# Side-chain swaps in a nanobody against PRTRC system protein E

The target is PRTRC system protein E from a Candidatus Competibacteraceae bacterium, possibly a single domain of it.

Target sequence: MSLLRDLAACLGVGERLRLELHVEDEDAGVLTLLAQPLLPAAPAGQDADAQRLRAALAHPVCLRGTPEQLDAEGSATLQRYAEQRRALHTAATELAALDTAIQQAQQTVREKRQKATAAPPKPATDPPAPTPAPTDNPDSLF

Starting nanobody, numbered sequentially along the chain: DVQLQASGGGSVQAGGSLRLSCVASQNVMSSYNTGWYRQVPGSQRERVALIVLDNILYAGSVEGRFTISRDNAKNSIYLQMNNLKPEDSAVYYCRAVYGGEYWGQGTQVTVSS

Predicted complex (target, then binder):
């Protein structure tokens, strides 16, 4: 797999990658390739967990070696880095979705409280929880 | 195929403790995204605690009371739940993301007043 494909796989939509290549040791031909993610602007109102994940997404990856070593060995490092970034992106997306749902639910509760004058809270009458969530072989919720 | 097996639920009085376990049939707990969710009937499933790469994330309602941990040698994650409250009553599900998304079958936690 080419180095360029591996670098591209590190990025999500809207992200940029700044590459810096410099000579560490001219006689030994050692280079350092620094790949710095540049993230889009942060959404307003992120909680602390979302801020942690965003900081982790901004961590660079650094490859050091001769050009031959970078071409040959850099792929495994970049693939691991891309996997790590995908995990961070997945978690960040999930937290953002949960925050939106919570905000909508809270707004509904406030509106109900402002309008409610005589309606008592409904008793908890839901049935017992169904059988466990599906395994990786999905079937019913039961 | 990957299977996650959640256990350790039960009934306790408020203030009590429980420890949940989740064992995977394959080496998926070394993945970069594992954790616990919970669901009360009629509500959306909510995050409880996640391990994402080197980051441990807790829902605000459980931070300080719950501790997530991982044992890669046993292909397991755990949730130590202390100072339990009635609002912690739910079915608890473990999850691992490793190429795909895998869920445990859930374990019921019931906390009485």
């Amino acid at each position: 797999m080419s180095l360029l494909r591996d670098l591209a796989a590190c990025l999500g939509v809207g992200e940029r990658l700044r590459l810096e290549l410099h000579v560490e040791d001219e006689d030994a031909g050692v280079l350092t390739l620094l790949a710095q993610p540049l993230l889009p602007a942060a959404p307003a109102g992120q909680d602390a967990d979302a801020q942690r994940l965003r900081a982790a997404l901004a961590h660079p990856v650094c490859l050091r070696g001769t050009p031959e070593q970078l071409d040959a060995e850099g792929s495994a490092t970049l693939q691991r880095y891309a996997e790590q970034r995908r995990a961070l992106h997945t978690a960040a997306t999930e937290l953002a979705a949960l925050d939106t749902a919570i905000q909508q639910a809270q707004q509904t509760v406030r509106e109900k409280r402002q309008k409610a004058t005589a309606a008592p809270p409904k008793p908890a009458t839901d049935p017992p929880a169904p059988t466990p969530a599906p395994t990786d072989n999905p079937d019913s919720l039961f | 195929d990957v299977q996650l097996q959640a256990s350790g639920g039960g009934s306790v009085q408020a203030g009590g403790s429980l420890r949940l376990s989740c064992v995977a049939s394959q080496n998926v707990m070394s993945s970069y995204n594992t954790g616990w969710y919970r669901q009360v009937p009629g509500s959306q499933r909510e995050r409880v605690a996640l391990i994402v790469l080197d980051n441990i994330l807790y829902a605000g309602s459980v931070e300080g009371r719950f501790t997530i941990s991982r044992d890669n040698a046993k292909n397991s994650i755990y949730l130590q739940m202390n100072n339990l409250k009635p609002e912690d009553s739910a079915v608890y599900y473990c999850r691992a993301v490793y190429g795909g998304e895998y869920w445990g079958q859930g374990t019921q936690v019931t906390v009485s007043s």

All structures and changes in binding described here are computed predictions, not measurements.

## L53G

L53G is flagged as probably binding more loosely than the starting design. The swap removes the side chain of binder Leu53 in CDR2. Neither version can be placed reliably on the target, so contacts cannot explain the difference. The starting design is kept.

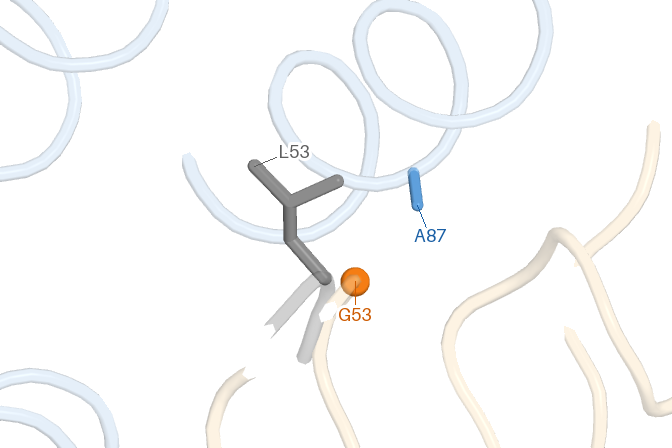
L53G near target Ala87, with the old binder laid onto the new pose, the old side chain in gray, the new residue in orange and target residues in blue. Here and below, any dashes link polar atoms that lie close in one sampled model; some don't hold up in repeat predictions, and the text doesn't count them.

## N33F

Under N33F, the interface is predicted to become stronger. With asparagine at this CDR1 position the binder has no dependable placement, whereas the mutant settles with Phe33 against target Ala87, Thr90 and Ala91. Small side chains like these leave room on a helix for a broad ring, which plausibly gives the binder a nonpolar anchor. N33F becomes the best design so far.

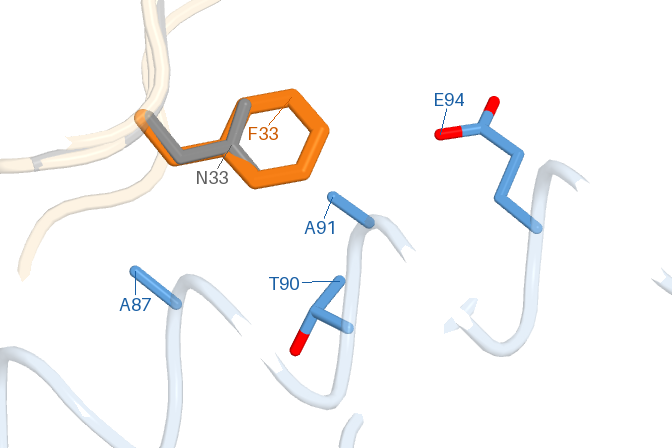
N33F beside target Ala87, Thr90, Ala91 and Glu94, with the old binder laid onto the new pose.

## L53F

For L53F, predicted binding deteriorates sharply relative to the best design so far. Binder Leu53 rests against target Gln84 and Leu88, but with phenylalanine in its place the complex no longer has a trustworthy arrangement. The rigid ring may be too bulky for a site that accommodates leucine. The swap is dropped.

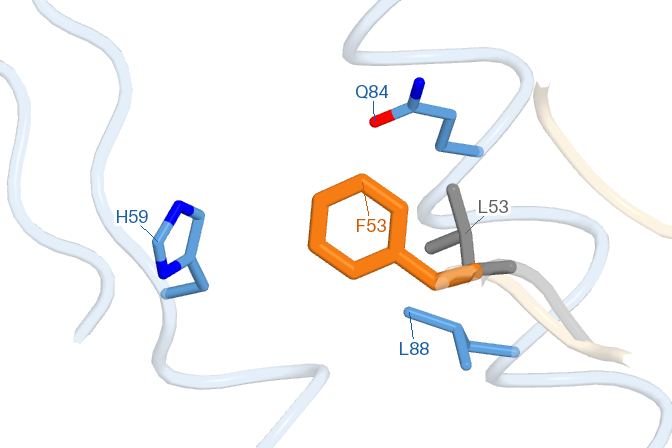
L53F with target His59, Gln84 and Leu88.

## Y32N

Y32N is expected to leave binding about as it was. Binder Tyr32, in CDR1, lies against target Glu83 and Gln84, while the shorter Asn32 keeps only the Gln84 contact in a shifted pose. The ring seems dispensable when a small polar group replaces it beside these polar residues. Tyr32 is retained.

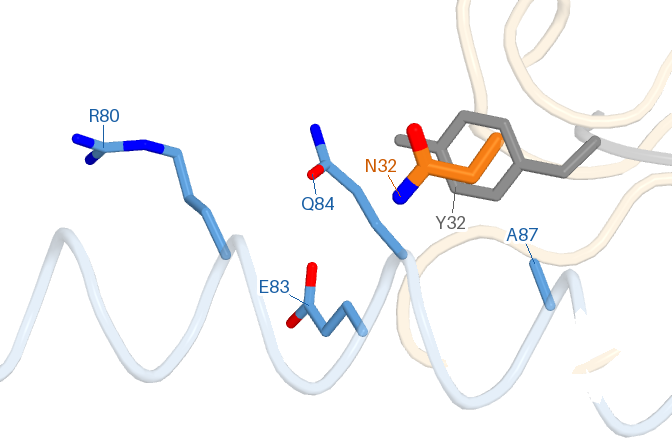
Y32N with target Arg80, Glu83, Gln84 and Ala87.

## N55L

N55L probably binds far more tightly than the best design so far. Binder Asn55, in CDR2, only grazes target Arg52, Ala56 and Leu88. After a shift in pose, Leu55 sits firmly against target Arg52 and Leu53. The likely benefit is hydrophobic burial, since a leucine can nestle against both another leucine and the carbon stem of an arginine. The swap is carried forward with N33F.

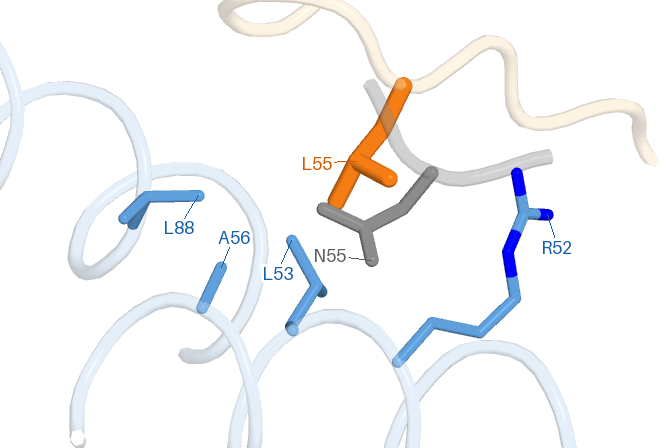
N55L with target Arg52, Leu53, Ala56 and Leu88.

## R95M

Under R95M, the modelled interface becomes much weaker. Binder Arg95, in CDR3, forms a salt bridge with target Glu94. Methionine is long but uncharged, and it instead contacts target Leu98 with the binder in a different pose. This suggests that the charge pair helps set the binder's orientation and that the new nonpolar contact is a poor substitute. Arg95 stays.

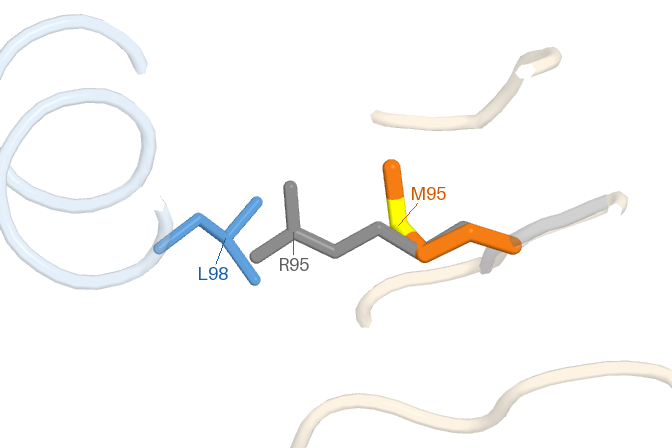
R95M beside target Leu98, with the old binder laid onto the new pose.

## Y32N on the N33F+N55L background

With Y32N made on this background, predicted binding remains essentially unchanged. As before, the pose shifts, and binder Asn32 touches target Gln84 while giving up the contact that tyrosine makes with Glu83. The repeat supports the inference that this particular contact contributes little. The swap is not adopted.

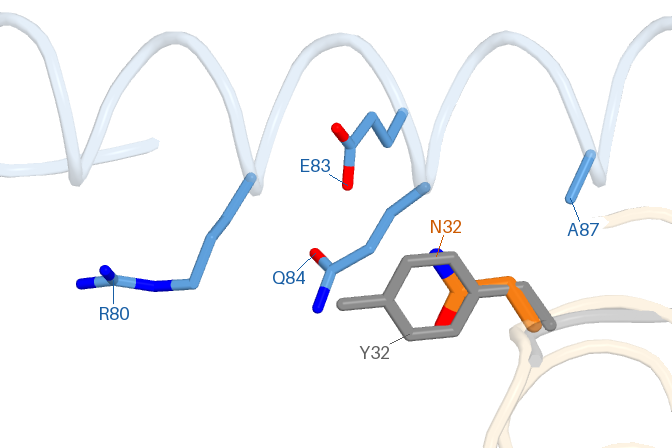
Y32N on the N33F+N55L background, with target Arg80, Glu83, Gln84 and Ala87.

## F33L

F33L is expected to reduce binding greatly. Binder Phe33 spans target Ala87, Thr90 and Ala91, but Leu33 reaches only Thr90 and Ala91, and the pose shifts. Hydrophobicity alone appears insufficient here, because the smaller, branched side chain covers less of the helix than the flat ring does. Phe33 is kept.

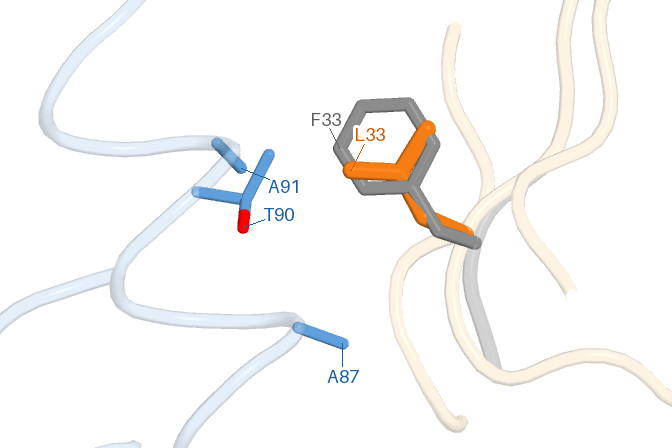
F33L beside target Ala87, Thr90 and Ala91, with the old binder laid onto the new pose.

## L53V+L55I

L53V+L55I is flagged as probably tighter in binding than the best design so far. The pose shifts, yet both CDR2 positions keep their partners: binder Val53 meets target Gln84 and Leu88, and binder Ile55 meets target Arg52 and Leu53. The contacts therefore do not explain the gain. Valine and isoleucine branch close to the backbone and may steady the loop or fit more snugly, but neither swap can be credited alone. Both are carried forward.

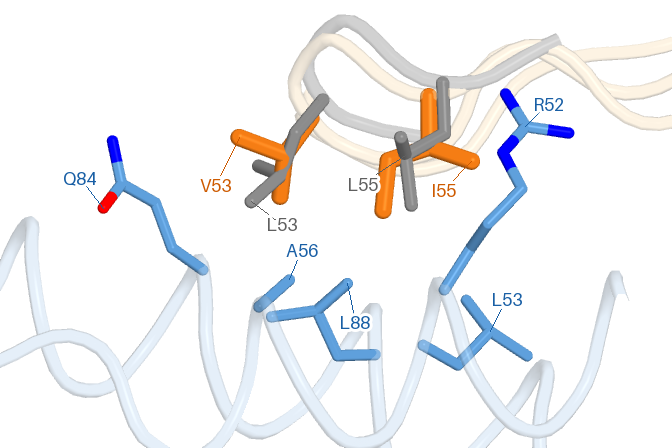
L53V+L55I with target Arg52, Leu53, Ala56, Gln84 and Leu88.

## Y32L+I55D

Under Y32L+I55D, the interface is predicted to weaken greatly. The binder adopts a different pose, in which its Leu32 leaves target Glu83, contacts His59, Tyr81 and Gln84, and forms a backbone hydrogen bond to Gln84. Binder Asp55 makes a salt bridge with target Arg52, replacing the packing of isoleucine against Arg52 and Leu53. The new polar interactions apparently fail to make up for the lost arrangement, although this mutant alone cannot divide the cost between the swaps. Neither is kept.

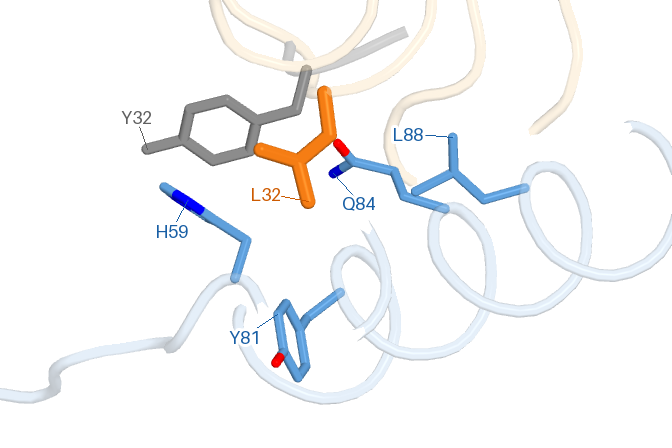
Y32L from the Y32L+I55D mutant, beside target His59, Tyr81, Gln84 and Leu88, with the old binder laid onto the new pose.

## Y32L

For Y32L alone, computed binding deteriorates. Binder Leu32 touches target Glu83 and Gln84 just as tyrosine does, and the shifted pose even adds a salt bridge between binder Arg47 and target Asp49, so the contacts do not account for the loss. Since asparagine is tolerated here, a wholly nonpolar side chain may simply suit these polar neighbors less well. The decline is smaller than with Y32L+I55D, suggesting that Asp55 adds a penalty of its own in that mutant. Tyr32 stays.

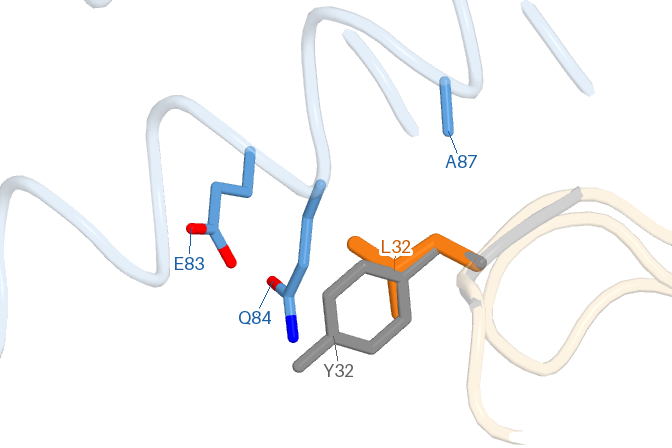
Y32L beside target Glu83, Gln84 and Ala87, with the old binder laid onto the new pose.

## Y58F

Y58F leaves modelled binding much as it was. Binder Tyr58, in CDR2, only brushes target Asp49, and phenylalanine does the same, so the hydroxyl appears to matter little. The pose shifts and binder Tyr37 gains a packing contact with target Glu94, without evident benefit. The best design so far is unchanged.

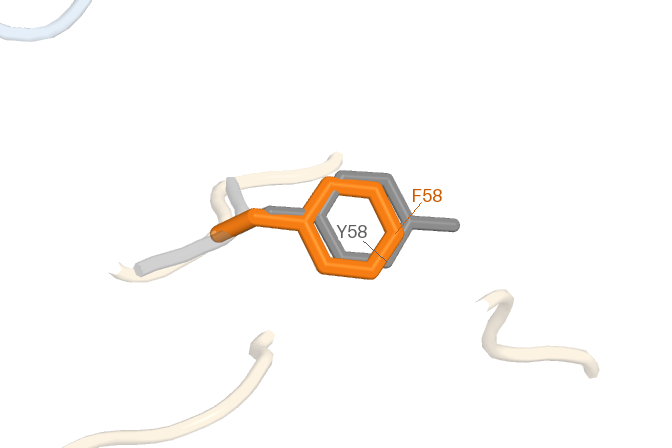
Y58F, with no target residue close enough to be drawn.

## I55E+L57R

I55E+L57R probably binds far more loosely than the best design so far. Before the swaps, binder Ile55 lies against target Arg52 and Leu53, and binder Leu57 against target Asp49 and Leu53. Glutamate and arginine could in principle pair with Arg52 and Asp49, but the mutant cannot be positioned with any certainty. Replacing both nonpolar neighbors of target Leu53 with charges likely dismantles a hydrophobic cluster, though the share of each swap is unknown. Both are discarded.

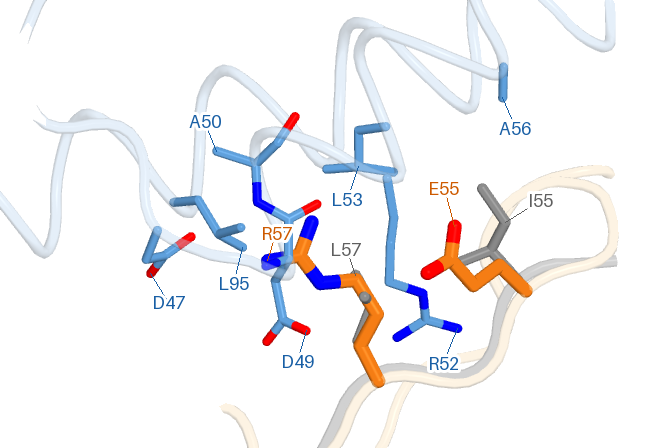
I55E+L57R laid onto the earlier design's pose, near target residues including Asp49, Arg52, Leu53 and Ala56.

## Y58N

Under Y58N, the interface is predicted to be neither appreciably stronger nor weaker. Binder Asn58 has the same glancing contact with target Asp49 as tyrosine. Together with Y58F, this implies that the position lies at the rim of the interface, where neither ring nor hydroxyl is needed. Tyr58 is retained.

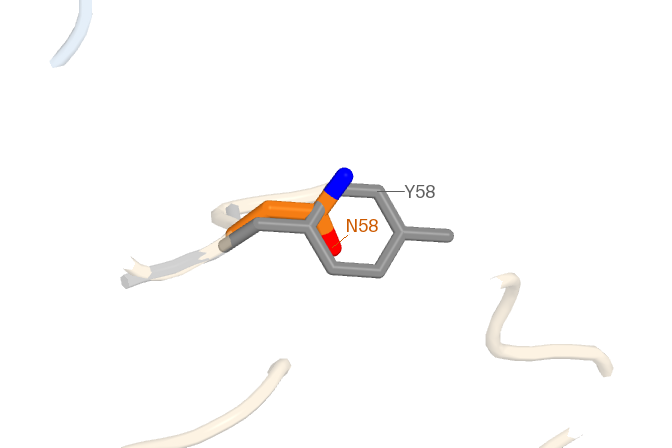
Y58N, with no target residue near enough to be drawn.

## V53Y

For V53Y, predicted binding falls steeply. Binder Val53 fits against target Gln84 and Leu88, whereas the tyrosine mutant has no reliable placement. The result echoes L53F and again points to a site too cramped for an aromatic ring. Val53 is kept.

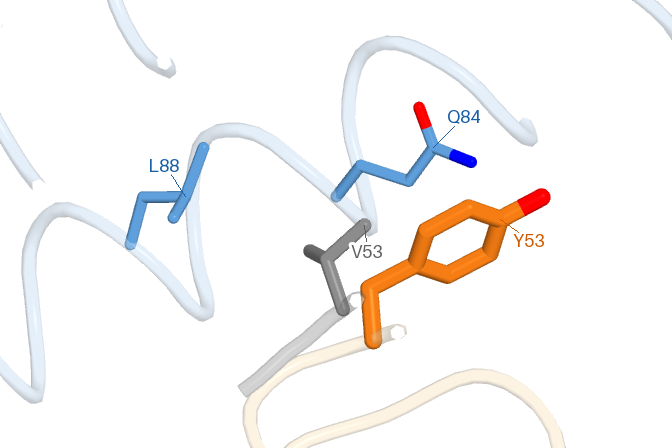
V53Y laid onto the earlier design's pose, with target Gln84 and Leu88.

## Final design and what the target favors

The best design overall is the one reached with L53V+L55I, which differs from the start by N33F+L53V+N55I. It is predicted to bind far better than the starting nanobody, and its interface is modelled with confidence.

Final sequence: DVQLQASGGGSVQAGGSLRLSCVASQNVMSSYFTGWYRQVPGSQRERVALIVVDIILYAGSVEGRFTISRDNAKNSIYLQMNNLKPEDSAVYYCRAVYGGEYWGQGTQVTVSS

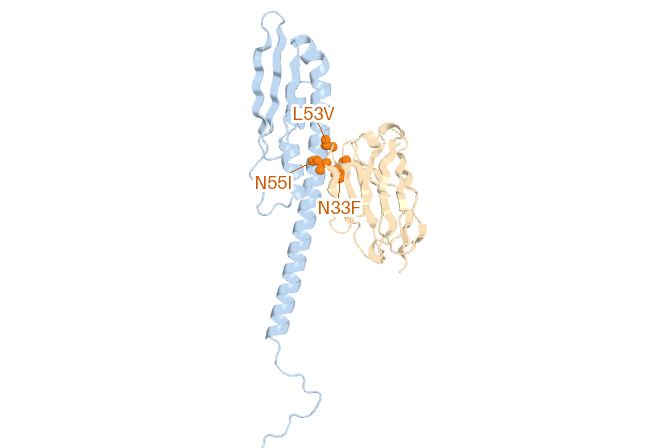
The final complex, with the target in pale blue, the binder in pale orange and the side chains that differ from the start as orange spheres.

The predictions favor a binder that covers nonpolar patches on the target's helices with side chains of the right size. At binder position 33 they favor a phenylalanine ring across target Ala87, Thr90 and Ala91, with Val52 alongside on target Ala87, Leu88 and Ala91. Position 53 suits a modest aliphatic residue, valine or leucine, against target Gln84 and Leu88. Position 55 suits isoleucine or leucine, which joins binder Leu57 around target Leu53.

Polar interactions complete the modelled interface. Binder Arg95 forms a salt bridge with target Glu94, framework Tyr37 hydrogen-bonds to the same glutamate, and binder Ile56 makes a backbone hydrogen bond to target Arg52. Of these, only Arg95 is probed by a swap, and the result favors keeping its charge. Binder position 32 accepts tyrosine or asparagine, and position 58 accepts tyrosine, phenylalanine or asparagine.

The predictions disfavor glycine or aromatic rings at binder position 53, leucine at 32 or 33, and methionine at 95. They also argue against charges at 55 and 57, even with opposite charges nearby on the target, although that evidence comes only from double mutants.